Swaps on a three-helix interface: a minibinder against a GatB/YqeY domain-containing protein

The target is a GatB/YqeY domain-containing protein from a Deltaproteobacteria bacterium.

Target sequence: MALKSRLEDELKKALKARETSRLNAIREIIGALNYAELNKSGDQAGPLSKQEETQVLSKLKKRHQESIEAFEKGNRPELAAKEKAELLVIEEFLPAGMSAEEITQMVREAIAGLGVKGMKEMGRVMAALKDKYVGRADGKVVSEEVKRQLSELAGS

Starting minibinder: DEEILILLSIIDEFKDGDIEILLDKFKYLLRNGDDRALYFLQRIFKVTDEKKLFKFLRELYKVVDDKKQKKRVKFFIQLYEKYLEEYYEENQ

Here is the predicted structure of the unmutated complex.
Amino acid sequence: MALKSRLEDELKKALKARETSRLNAIREIIGALNYAELNKSGDQAGPLSKQEETQVLSKLKKRHQESIEAFEKGNRPELAAKEKAELLVIEEFLPAGMSAEEITQMVREAIAGLGVKGMKEMGRVMAALKDKYVGRADGKVVSEEVKRQLSELAGS
Amino acid sequence: DEEILILLSIIDEFKDGDIEILLDKFKYLLRNGDDRALYFLQRIFKVTDEKKLFKFLRELYKVVDDKKQKKRVKFFIQLYEKYLEEYYEENQ
Repeated sequence: MALKSRLEDELKKALKARETSRLNAIREIIGALNYAELNKSGDQAGPLSKQEETQVLSKLKKRHQESIEAFEKGNRPELAAKEKAELLVIEEFLPAGMSAEEITQMVREAIAGLGVKGMKEMGRVMAALKDKYVGRADGKVVSEEVKRQLSELAGS
Repeated sequence: DEEILILLSIIDEFKDGDIEILLDKFKYLLRNGDDRALYFLQRIFKVTDEKKLFKFLRELYKVVDDKKQKKRVKFFIQLYEKYLEEYYEENQ
């Protein structure tokens, strides 16, 4: 079932069941997907790809994680709990994350495909990977793997 | 982190006196293309009534200069009008 159709079915259920946290999270996802479609450039406007949908969900996850950390640091655990409840719903719709082996292979292929050899070219590698890992892997984990592989090339 | 905490605190209380501060922050987010604008707007929707939300959105529309920013604010208005329509349809 397509993600938007699935979300619309779940929205109707959450409205009828009066599940406030679930309703809020589903509305947020639908709104974010539509906003991302609006922001696609002119003649290229159209439905999101599955990769683009995953990117939207992963950004929402990241925003909720940032808010949870901020509320916990600010000693507002009741607000952090609300963010956590919504995050659980967002995670229901995320595909499985990339394994460590998948991340290693993705980075290896990007470095080989670009022909880069050192840390000064890390920005080029990260730019080439951005659309491939966003939504499926933590950007910090990907960047650490890029650093590791580029350092191995330089040390050789 | 500190800026996020301050903004979330203002949003959580959303007093009439905070509208100008929130307008300035949202102009900055929209000008920089920061996708957090939608996330923070969703939080305002959760903590305030629709009257205050639409007043804020109409004022935001007036103060943004760029066509791209105005289009995004118009999208926010249409989004929340749809959410209100869903409420009325469910309560038939």

Every effect reported here rests on how a structure prediction model scores the interface, so structures and outcomes alike are computed, not measured.

The first mutant is R72M/F75T, made on the starting design, which serves as the parent until something beats it. Both positions are in the binder's helix 5. Arg72 packs on the target's Tyr35 and hydrogen-bonds to its Asn39, while Phe75 lies against Asn34, Tyr35 and Leu38. The double swap is predicted to be strongly harmful, and the model no longer settles on a placement for the binder. A likely reason is that Thr is too small and Met too apolar to replace what the aromatic ring and the Arg provide, though the pair doesn't say which loss matters more. The parent stays.

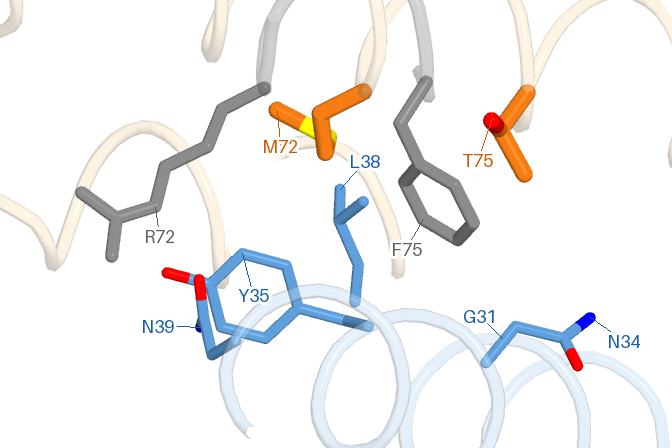
Close-up of R72M and F75T with target residues Gly31, Asn34, Tyr35, Leu38 and Asn39; the old side chains are gray, the new ones orange and the target's residues blue. The close-ups each come from a single predicted structure, whose polar contacts are dashed; the text goes by what most predictions agree on, which may be fewer bonds.

Next comes K46R, a single swap in helix 3. Lys46 packs on the target's Asn24 and forms a salt bridge with its Glu86. This mutant outperforms the parent in silico by a wide margin, and R46 is carried forward. Arg46 keeps the same two partners, and elsewhere the binder's Leu38 loses its packing on Tyr35. The contacts therefore don't account for such a large gain. One inference is that Arg, with its broader charged group, suits this acidic spot better than Lys does.

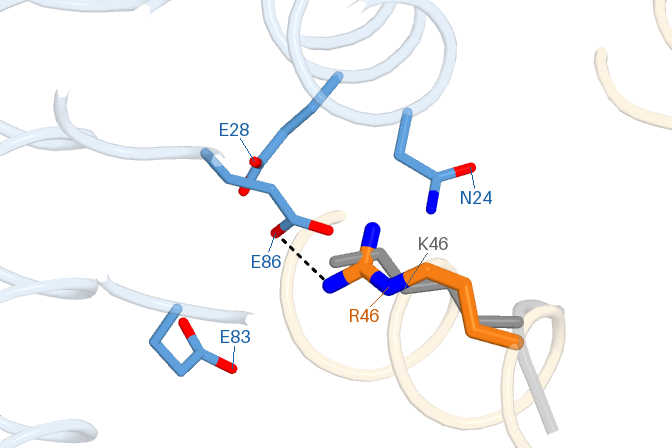
Close-up of K46R with target residues Asn24, Glu28, Glu83 and Glu86.

On the new parent, the mutant F76P/E90A changes two helix 5 positions. Phe76 packs on the target's Tyr35, and Glu90, near the end of the helix, packs on Leu15. The swap is predicted to destabilize the complex severely, with no reliable docked arrangement left to inspect. Proline is a poor fit inside a helix, which is the likelier problem, but Ala90 also gives up side-chain length, and the two aren't separated. The parent is unchanged.

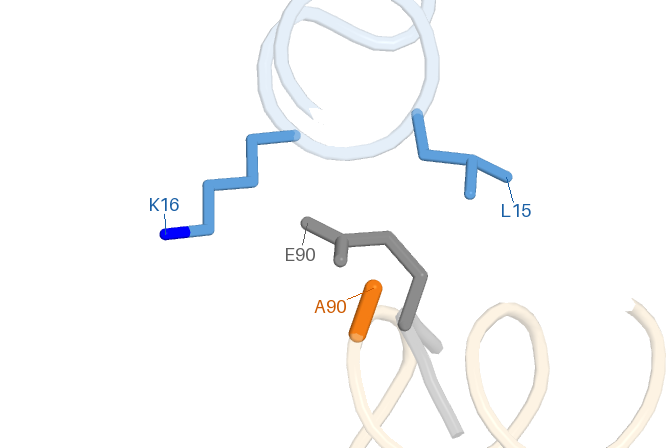
Close-up of E90A with target residues Leu15 and Lys16.

F45M/K71E is next. Phe45, in helix 3, makes only marginal contact with the target's Arg27, while Lys71, in helix 5, packs on Leu38. The modelled interface deteriorates plainly, so neither swap is kept. Met45 and Glu71 both end up without a lasting target contact. There are gains nearby: Leu38 of the binder returns to Tyr35, though it leaves Gly31, the Gln42 side chain hydrogen-bonds to the backbone of Glu28, and Arg46 forms a salt bridge with Glu28. These don't make up the difference. The lost packing of Lys71 on the target's Leu38 may be part of the cost.

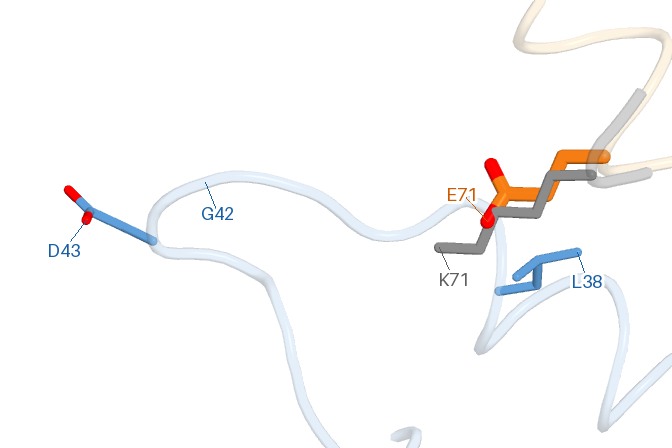
Close-up of K71E with target residues Leu38, Gly42 and Asp43.

The mutant D12E/R43N touches two charged residues. Asp12, in helix 1, forms a salt bridge with the target's Arg76, and Arg43, in helix 3, forms one with Glu83. In silico it underperforms the parent by a large margin, and the predicted docking falls apart. Glu12 keeps its negative charge, whereas Asn43 has no charge to offer Glu83, so position 43 is the more natural suspect. That remains an inference, since the swaps came together. The parent stands.

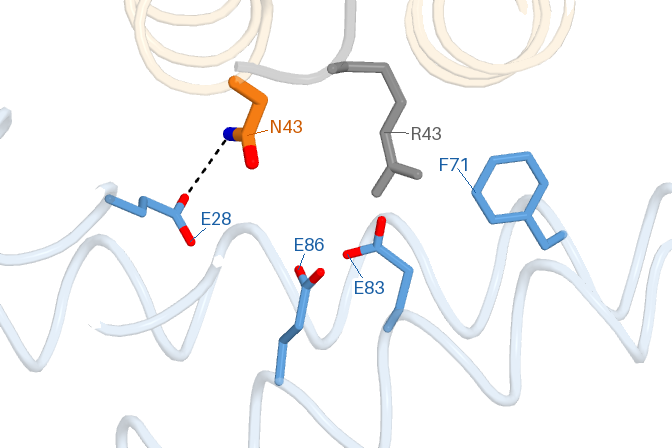
Close-up of R43N with target residues Glu28, Phe71, Glu83 and Glu86.

L5V/E86L pairs helix 1 with helix 5. Leu5 packs on the target's Ala70, and Glu86 forms a salt bridge with Arg27. The result is predicted to be very harmful, and the parent is retained. Val5 still packs on Ala70, but Leu86 only grazes Leu11 and Leu15. Phe45 now packs on Arg27, while the backbone hydrogen bond from the binder's Tyr83 to Arg27 disappears. An apolar side chain can't pair with the charge on Arg27, which probably contributes to the drop.

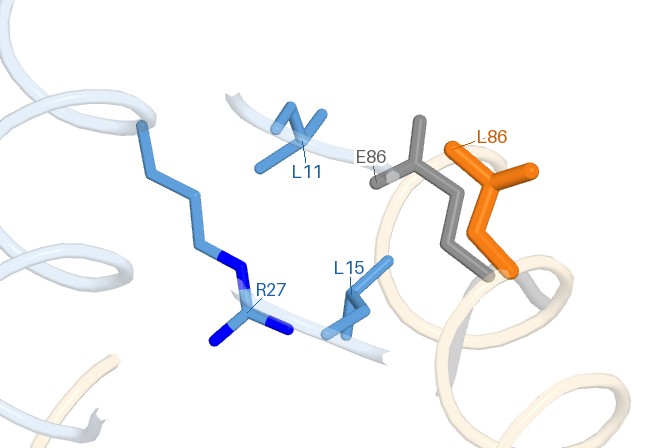
Close-up of E86L with target residues Leu11, Leu15 and Arg27.

In L8H/Y83D, the first swap is in helix 1, where Leu8 packs on the target's Ser67 and Phe71. The second is in helix 5, where Tyr83 packs on Arg27 and hydrogen-bonds with it through both its backbone and its side chain, the latter reaching the backbone of Arg27. The pair is predicted to be harmless, about level with the parent, and isn't adopted. His8 keeps both neighbors and adds a hydrogen bond to Ser67. Asp83 still packs on Arg27, keeps its own backbone hydrogen bond and gains a salt bridge there. A negative charge facing Arg27 is a sensible match, which may be why losing the ring costs so little.

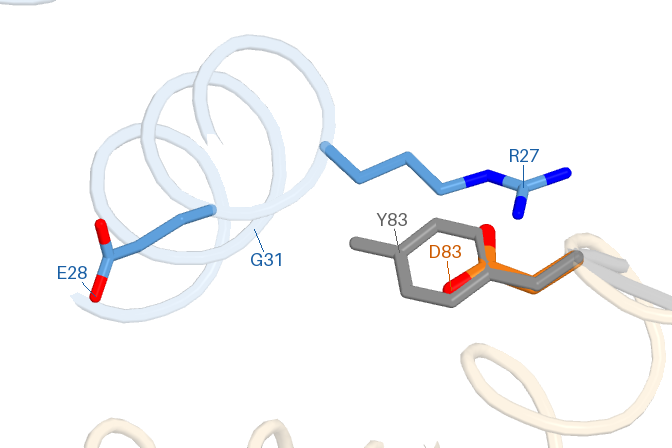
Close-up of Y83D with target residues Arg27, Glu28 and Gly31.

D34Q/K82L follows. Asp34, in a loop just before helix 3, has only slight contact with the target's Tyr35 and Arg63. Lys82, in helix 5, is similarly marginal against Glu8. Even so, the mutant is predicted to destabilize the complex heavily, and the model can't place it with any confidence. Both swaps remove a charge that sits near an opposite one on the target, but such light contacts don't explain an effect of this size. The parent carries on.

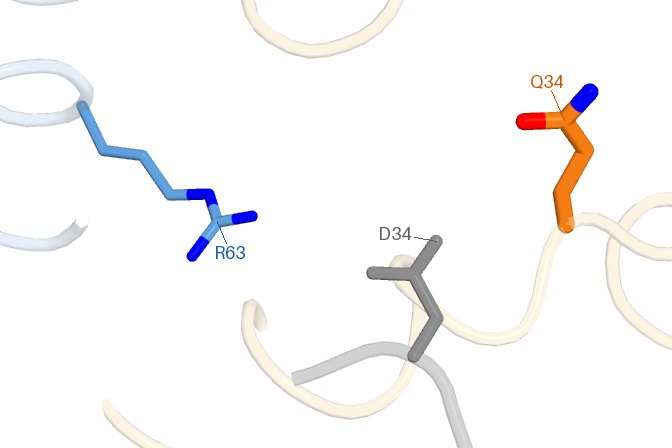
Close-up of D34Q, with the mutant laid onto the parent's pose, and target residue Arg63.

The mutant I4L/R43K changes helix 1 and helix 3. Ile4 packs on the target's Glu66, and Arg43 forms its salt bridge with Glu83. Here the modelled interface improves clearly, and both swaps are carried into the new parent. Leu4 still packs on Glu66, while Lys43 now forms salt bridges with Glu28, Glu83 and Glu86. Tyr39 also gains packing on Leu60 and a side-chain hydrogen bond to the backbone of Arg63, though the backbone hydrogen bond from Tyr83 to Arg27 is lost. A positive charge among three acids is a plausible source of the gain, but I4L can't be ruled out as a contributor.

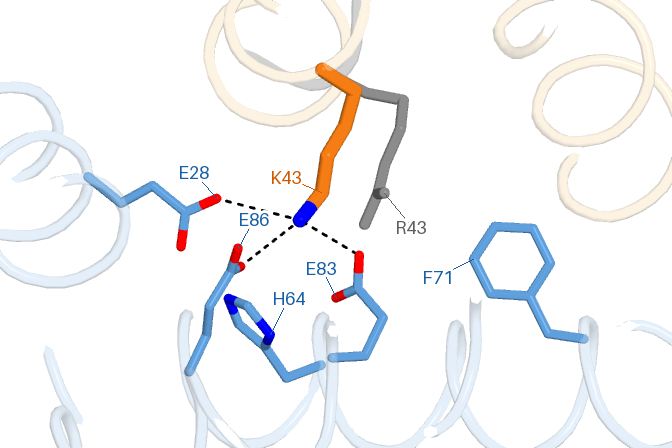
Close-up of R43K with target residues Glu28, His64, Phe71, Glu83 and Glu86.

F45Y is a single swap in helix 3, at a position where Phe45 has no lasting contact with the target in the current parent. It is predicted to be strongly harmful, with no trustworthy binding pose, so Phe45 stays. Since the old residue hardly meets the target, the interface contacts don't explain this. Perhaps Phe45 matters to the binder's own packing, where an added polar hydroxyl would be unwelcome.

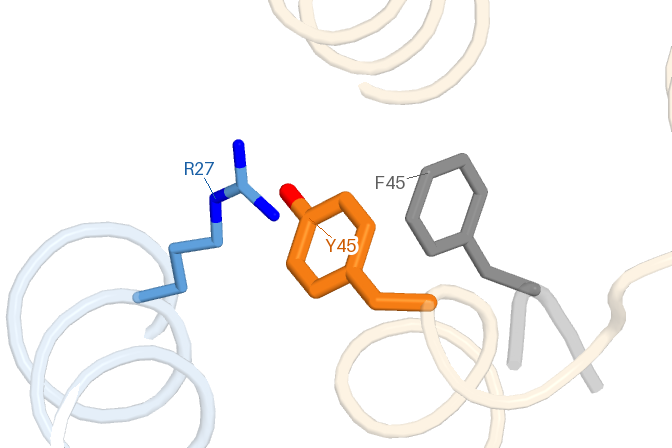
Close-up of F45Y, with the mutant laid onto the parent's pose, and target residue Arg27.

Y39F/T48V removes a hydroxyl at each of two positions. Tyr39, in helix 3, packs on the target's Leu60, Arg63 and His64, and its side chain hydrogen-bonds to Ser67, Glu83 and the backbone of Arg63. Thr48 sits in a loop and has no steady contact with the target. This mutant outperforms the parent in silico by a clear step, and both swaps are carried forward. Phe39 gives up those hydrogen bonds and the packing on Leu60, but keeps Arg63 and His64 and adds Glu28. Val48 still touches nothing on the target. Perhaps the ring matters more than the hydroxyl at position 39, but T48V may be helping within the binder, and the pair can't be split.

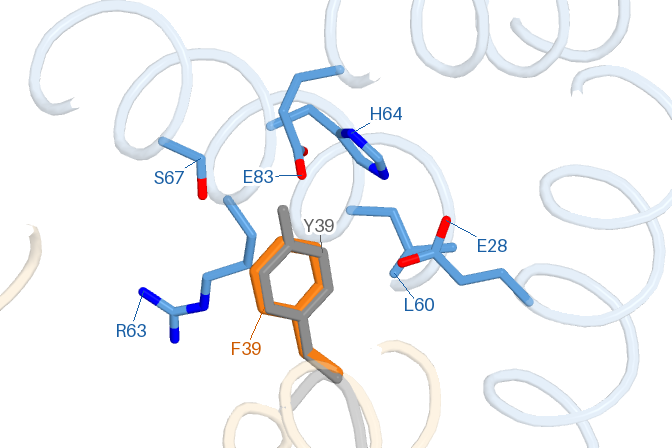
Close-up of Y39F with target residues Glu28, Leu60, Arg63, His64, Ser67 and Glu83.

L5D/L8Q puts polar groups into helix 1. In the current parent, Leu5 packs on the target's Ala70, Phe71 and Gly74, and Leu8 on Ser67 and Phe71. The modelled interface deteriorates plainly, and the parent is kept. Neither Asp5 nor Gln8 holds a target contact. Leu4 moves from Glu66 to Ser67 and Phe71, and Glu3 picks up a salt bridge with Arg63, while Asp1 loses its salt bridge with Lys73. Polar side chains are a weak substitute for leucines against Ala70 and Phe71, which is the likely reason.

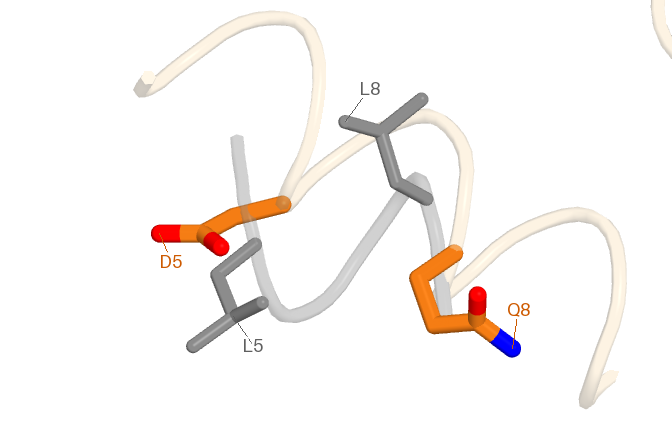
Close-up of L5D and L8Q, with the old binder laid onto the new pose; no target residue is close enough to be drawn.

F75L/E86W returns to helix 5. Phe75 packs on the target's Asn34, Tyr35 and Leu38, and Glu86 packs on Leu15 while forming a salt bridge with Arg27. The mutant is predicted to be very harmful and is dropped. Leu75 still meets Tyr35 and Leu38, with Asn39 in place of Asn34, and Trp86 packs on Leu11, Arg27 and Ile30. New salt bridges even appear from the binder's Asp12, Glu13 and Asp35 to the target's Lys82, Arg76 and Lys59. What is missing is the ring at 75 and the negative charge at 86, and either loss could be responsible.

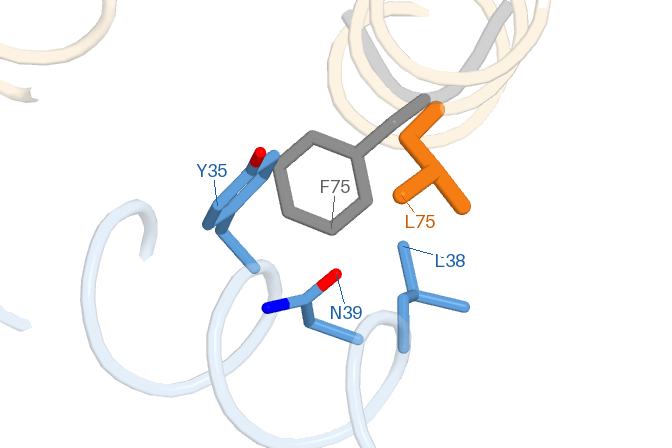
Close-up of F75L, with the old binder laid onto the new pose, and target residues Tyr35, Leu38 and Asn39.

In R36S/Y83P, Arg36 of helix 3 packs on the target's Arg63 despite the like charges, and Tyr83 of helix 5 packs on Arg27 and hydrogen-bonds to its backbone. This one is predicted to destabilize the complex strongly, so the parent holds. The binder shifts in its pose. Ser36 hydrogen-bonds to Arg63, but Pro83 has no steady target contact, and the packing of Leu4 on Glu66 and of Leu5 on Ala70 is gone. Proline within a helix is the likelier culprit, though R36S isn't cleared.

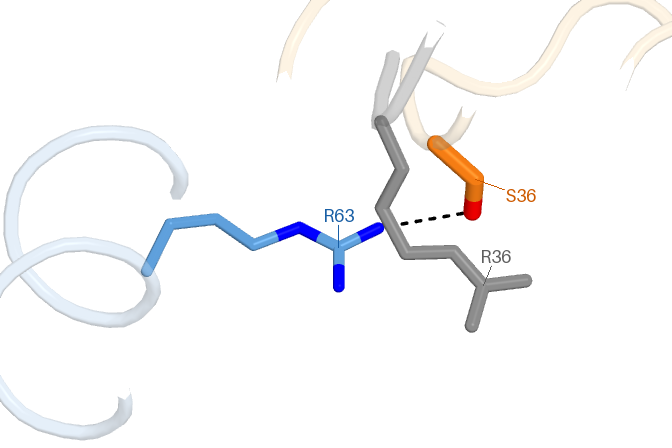
Close-up of R36S with target residue Arg63.

D34V/R36Q changes neighboring positions. Asp34 lightly touches the target's Tyr35 and Arg63, and Arg36 packs on Arg63 with its like charge close by. In silico the mutant falls far behind the parent, which remains in place, and no dependable pose emerges. Removing the like charge at 36 might have looked attractive, so the contacts don't readily explain the result. One possibility is that losing the negative charge of Asp34 near Arg63 hurts.

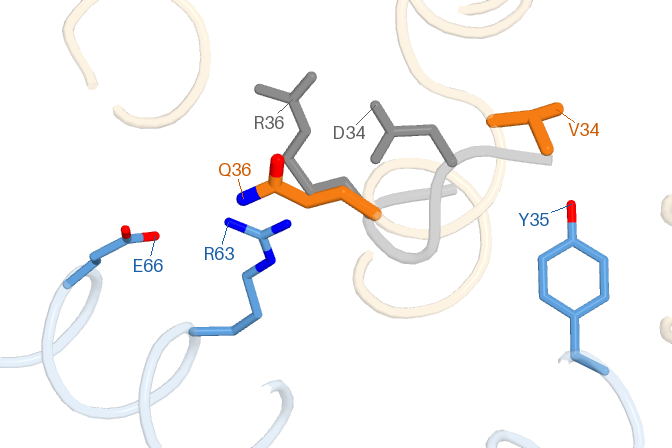
Close-up of D34V and R36Q, with the mutant laid onto the parent's pose, and target residues Tyr35, Arg63 and Glu66.

D1E/D12H works at the helix 1 end. Asp1 forms a salt bridge with the target's Lys73 but also sits near the like charge of Glu69, and Asp12 packs on Leu79. The double swap is predicted to be harmless, with no real change, so the parent is kept. Glu1 just brushes Ala70, having lost both the salt bridge and the like-charge neighbor, while His12 packs on Phe71 and Leu79. A favorable and an unfavorable charge contact vanishing together may roughly cancel.

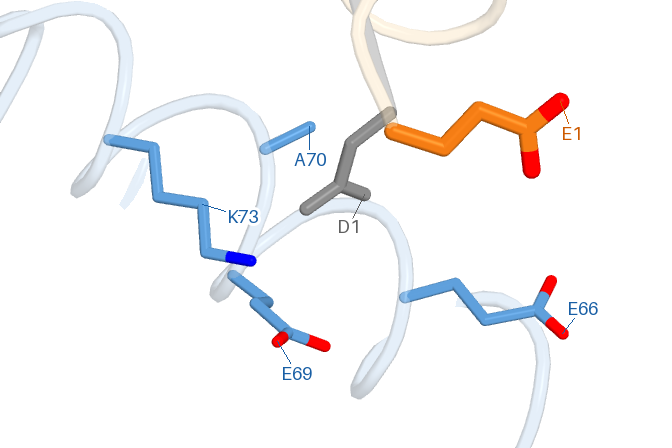
Close-up of D1E with target residues Glu66, Glu69, Ala70 and Lys73.

L5I/E90I is another pair from helices 1 and 5. Leu5 packs on the target's Ala70, Phe71 and Gly74, and Glu90 on Leu15. The prediction barely moves, and the parent is left as it was. Ile5 keeps only Ala70, and Ile90 still packs on Leu15. Both new side chains are apolar and fairly large, which fits these surroundings and probably explains the tolerance.

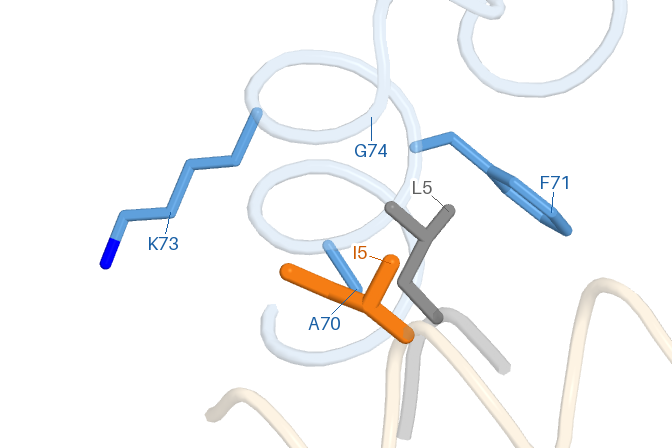
Close-up of L5I with target residues Ala70, Phe71, Lys73 and Gly74.

L4A/D34S combines helix 1 with the loop before helix 3. Leu4 packs on the target's Glu66 and Ala70, and Asp34 lightly touches Tyr35 and Arg63. The mutant underperforms in silico by a plain margin and isn't adopted. Ala4 has only faint contact with Ala70 and Phe71, and Ser34 only with Tyr35. New salt bridges from Arg36 to Glu66 and from Lys43 to Glu86 don't compensate. Ala is probably too small to fill the space Leu4 occupied, with the lost charge at 34 as a second candidate.

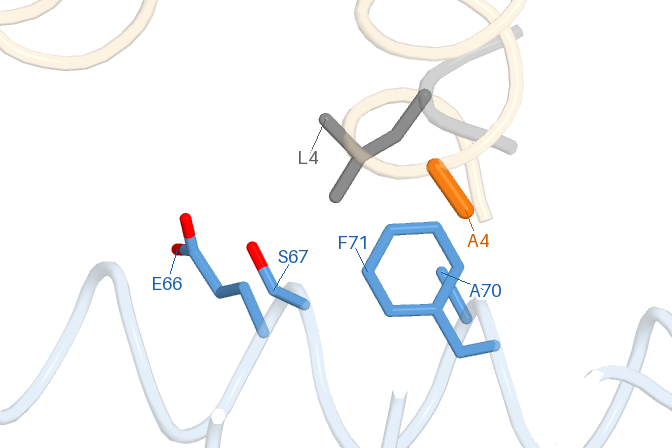
Close-up of L4A with target residues Glu66, Ser67, Ala70 and Phe71.

That makes the Y39F/T48V mutant the overall best. It differs from the starting design by I4L, Y39F, R43K, K46R and T48V, and is predicted to be far better than that start.

Best design: DEELLILLSIIDEFKDGDIEILLDKFKYLLRNGDDRALFFLQKIFRVVDEKKLFKFLRELYKVVDDKKQKKRVKFFIQLYEKYLEEYYEENQ

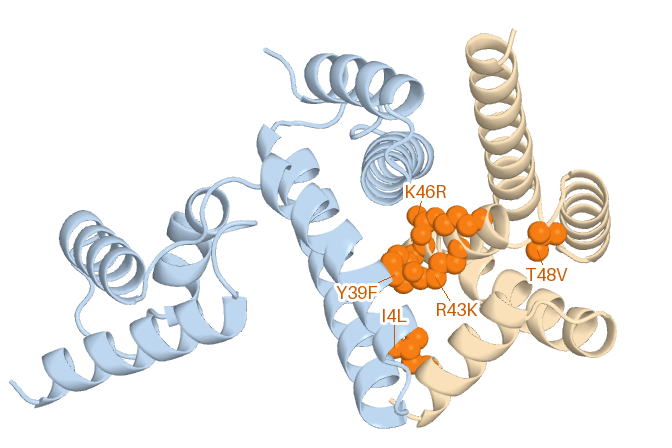
The whole final complex, with the target in pale blue, the binder in pale orange and the side chains that differ from the start as orange spheres.

So what does this target want from a binder? The predictions favor three helical stretches, each with its own chemistry. In helix 1, positions 4, 5 and 8 face Glu66, Ser67, Ala70, Phe71 and Gly74, and mostly want apolar side chains with some bulk. Ile is tolerated at 5 and His at 8, whereas Asp5 with Gln8, or Ala4 alongside D34S, costs plainly.

In helix 3, positions 43 and 46 want positive charge for Glu28, Glu83 and Glu86. Arg at 46 has the cleanest support because it was tried alone. Lys at 43 looks good but arrived with I4L, and neutral Asn there went badly alongside D12E. Position 39 wants an aromatic ring, with Phe favored over Tyr, subject to the doubt left by T48V.

In helix 5, an aromatic at 75 suits Tyr35 and Leu38, with Arg72 beside it for Asn39. Position 86 favors a negative charge for Arg27, and both replacements tried there, Leu and Trp, came with large predicted losses, though always with a partner swap. Position 83 accepts Tyr or Asp against Arg27, and position 90 accepts Glu or Ile against Leu15.

As for what to avoid, both mutants with a proline in helix 5 fared very badly. Every mutant that removed Asp34 also lost ground, always in company. Phe45 is best left alone: its swap to Tyr, made singly, was predicted to be strongly harmful even though the residue hardly touches the target.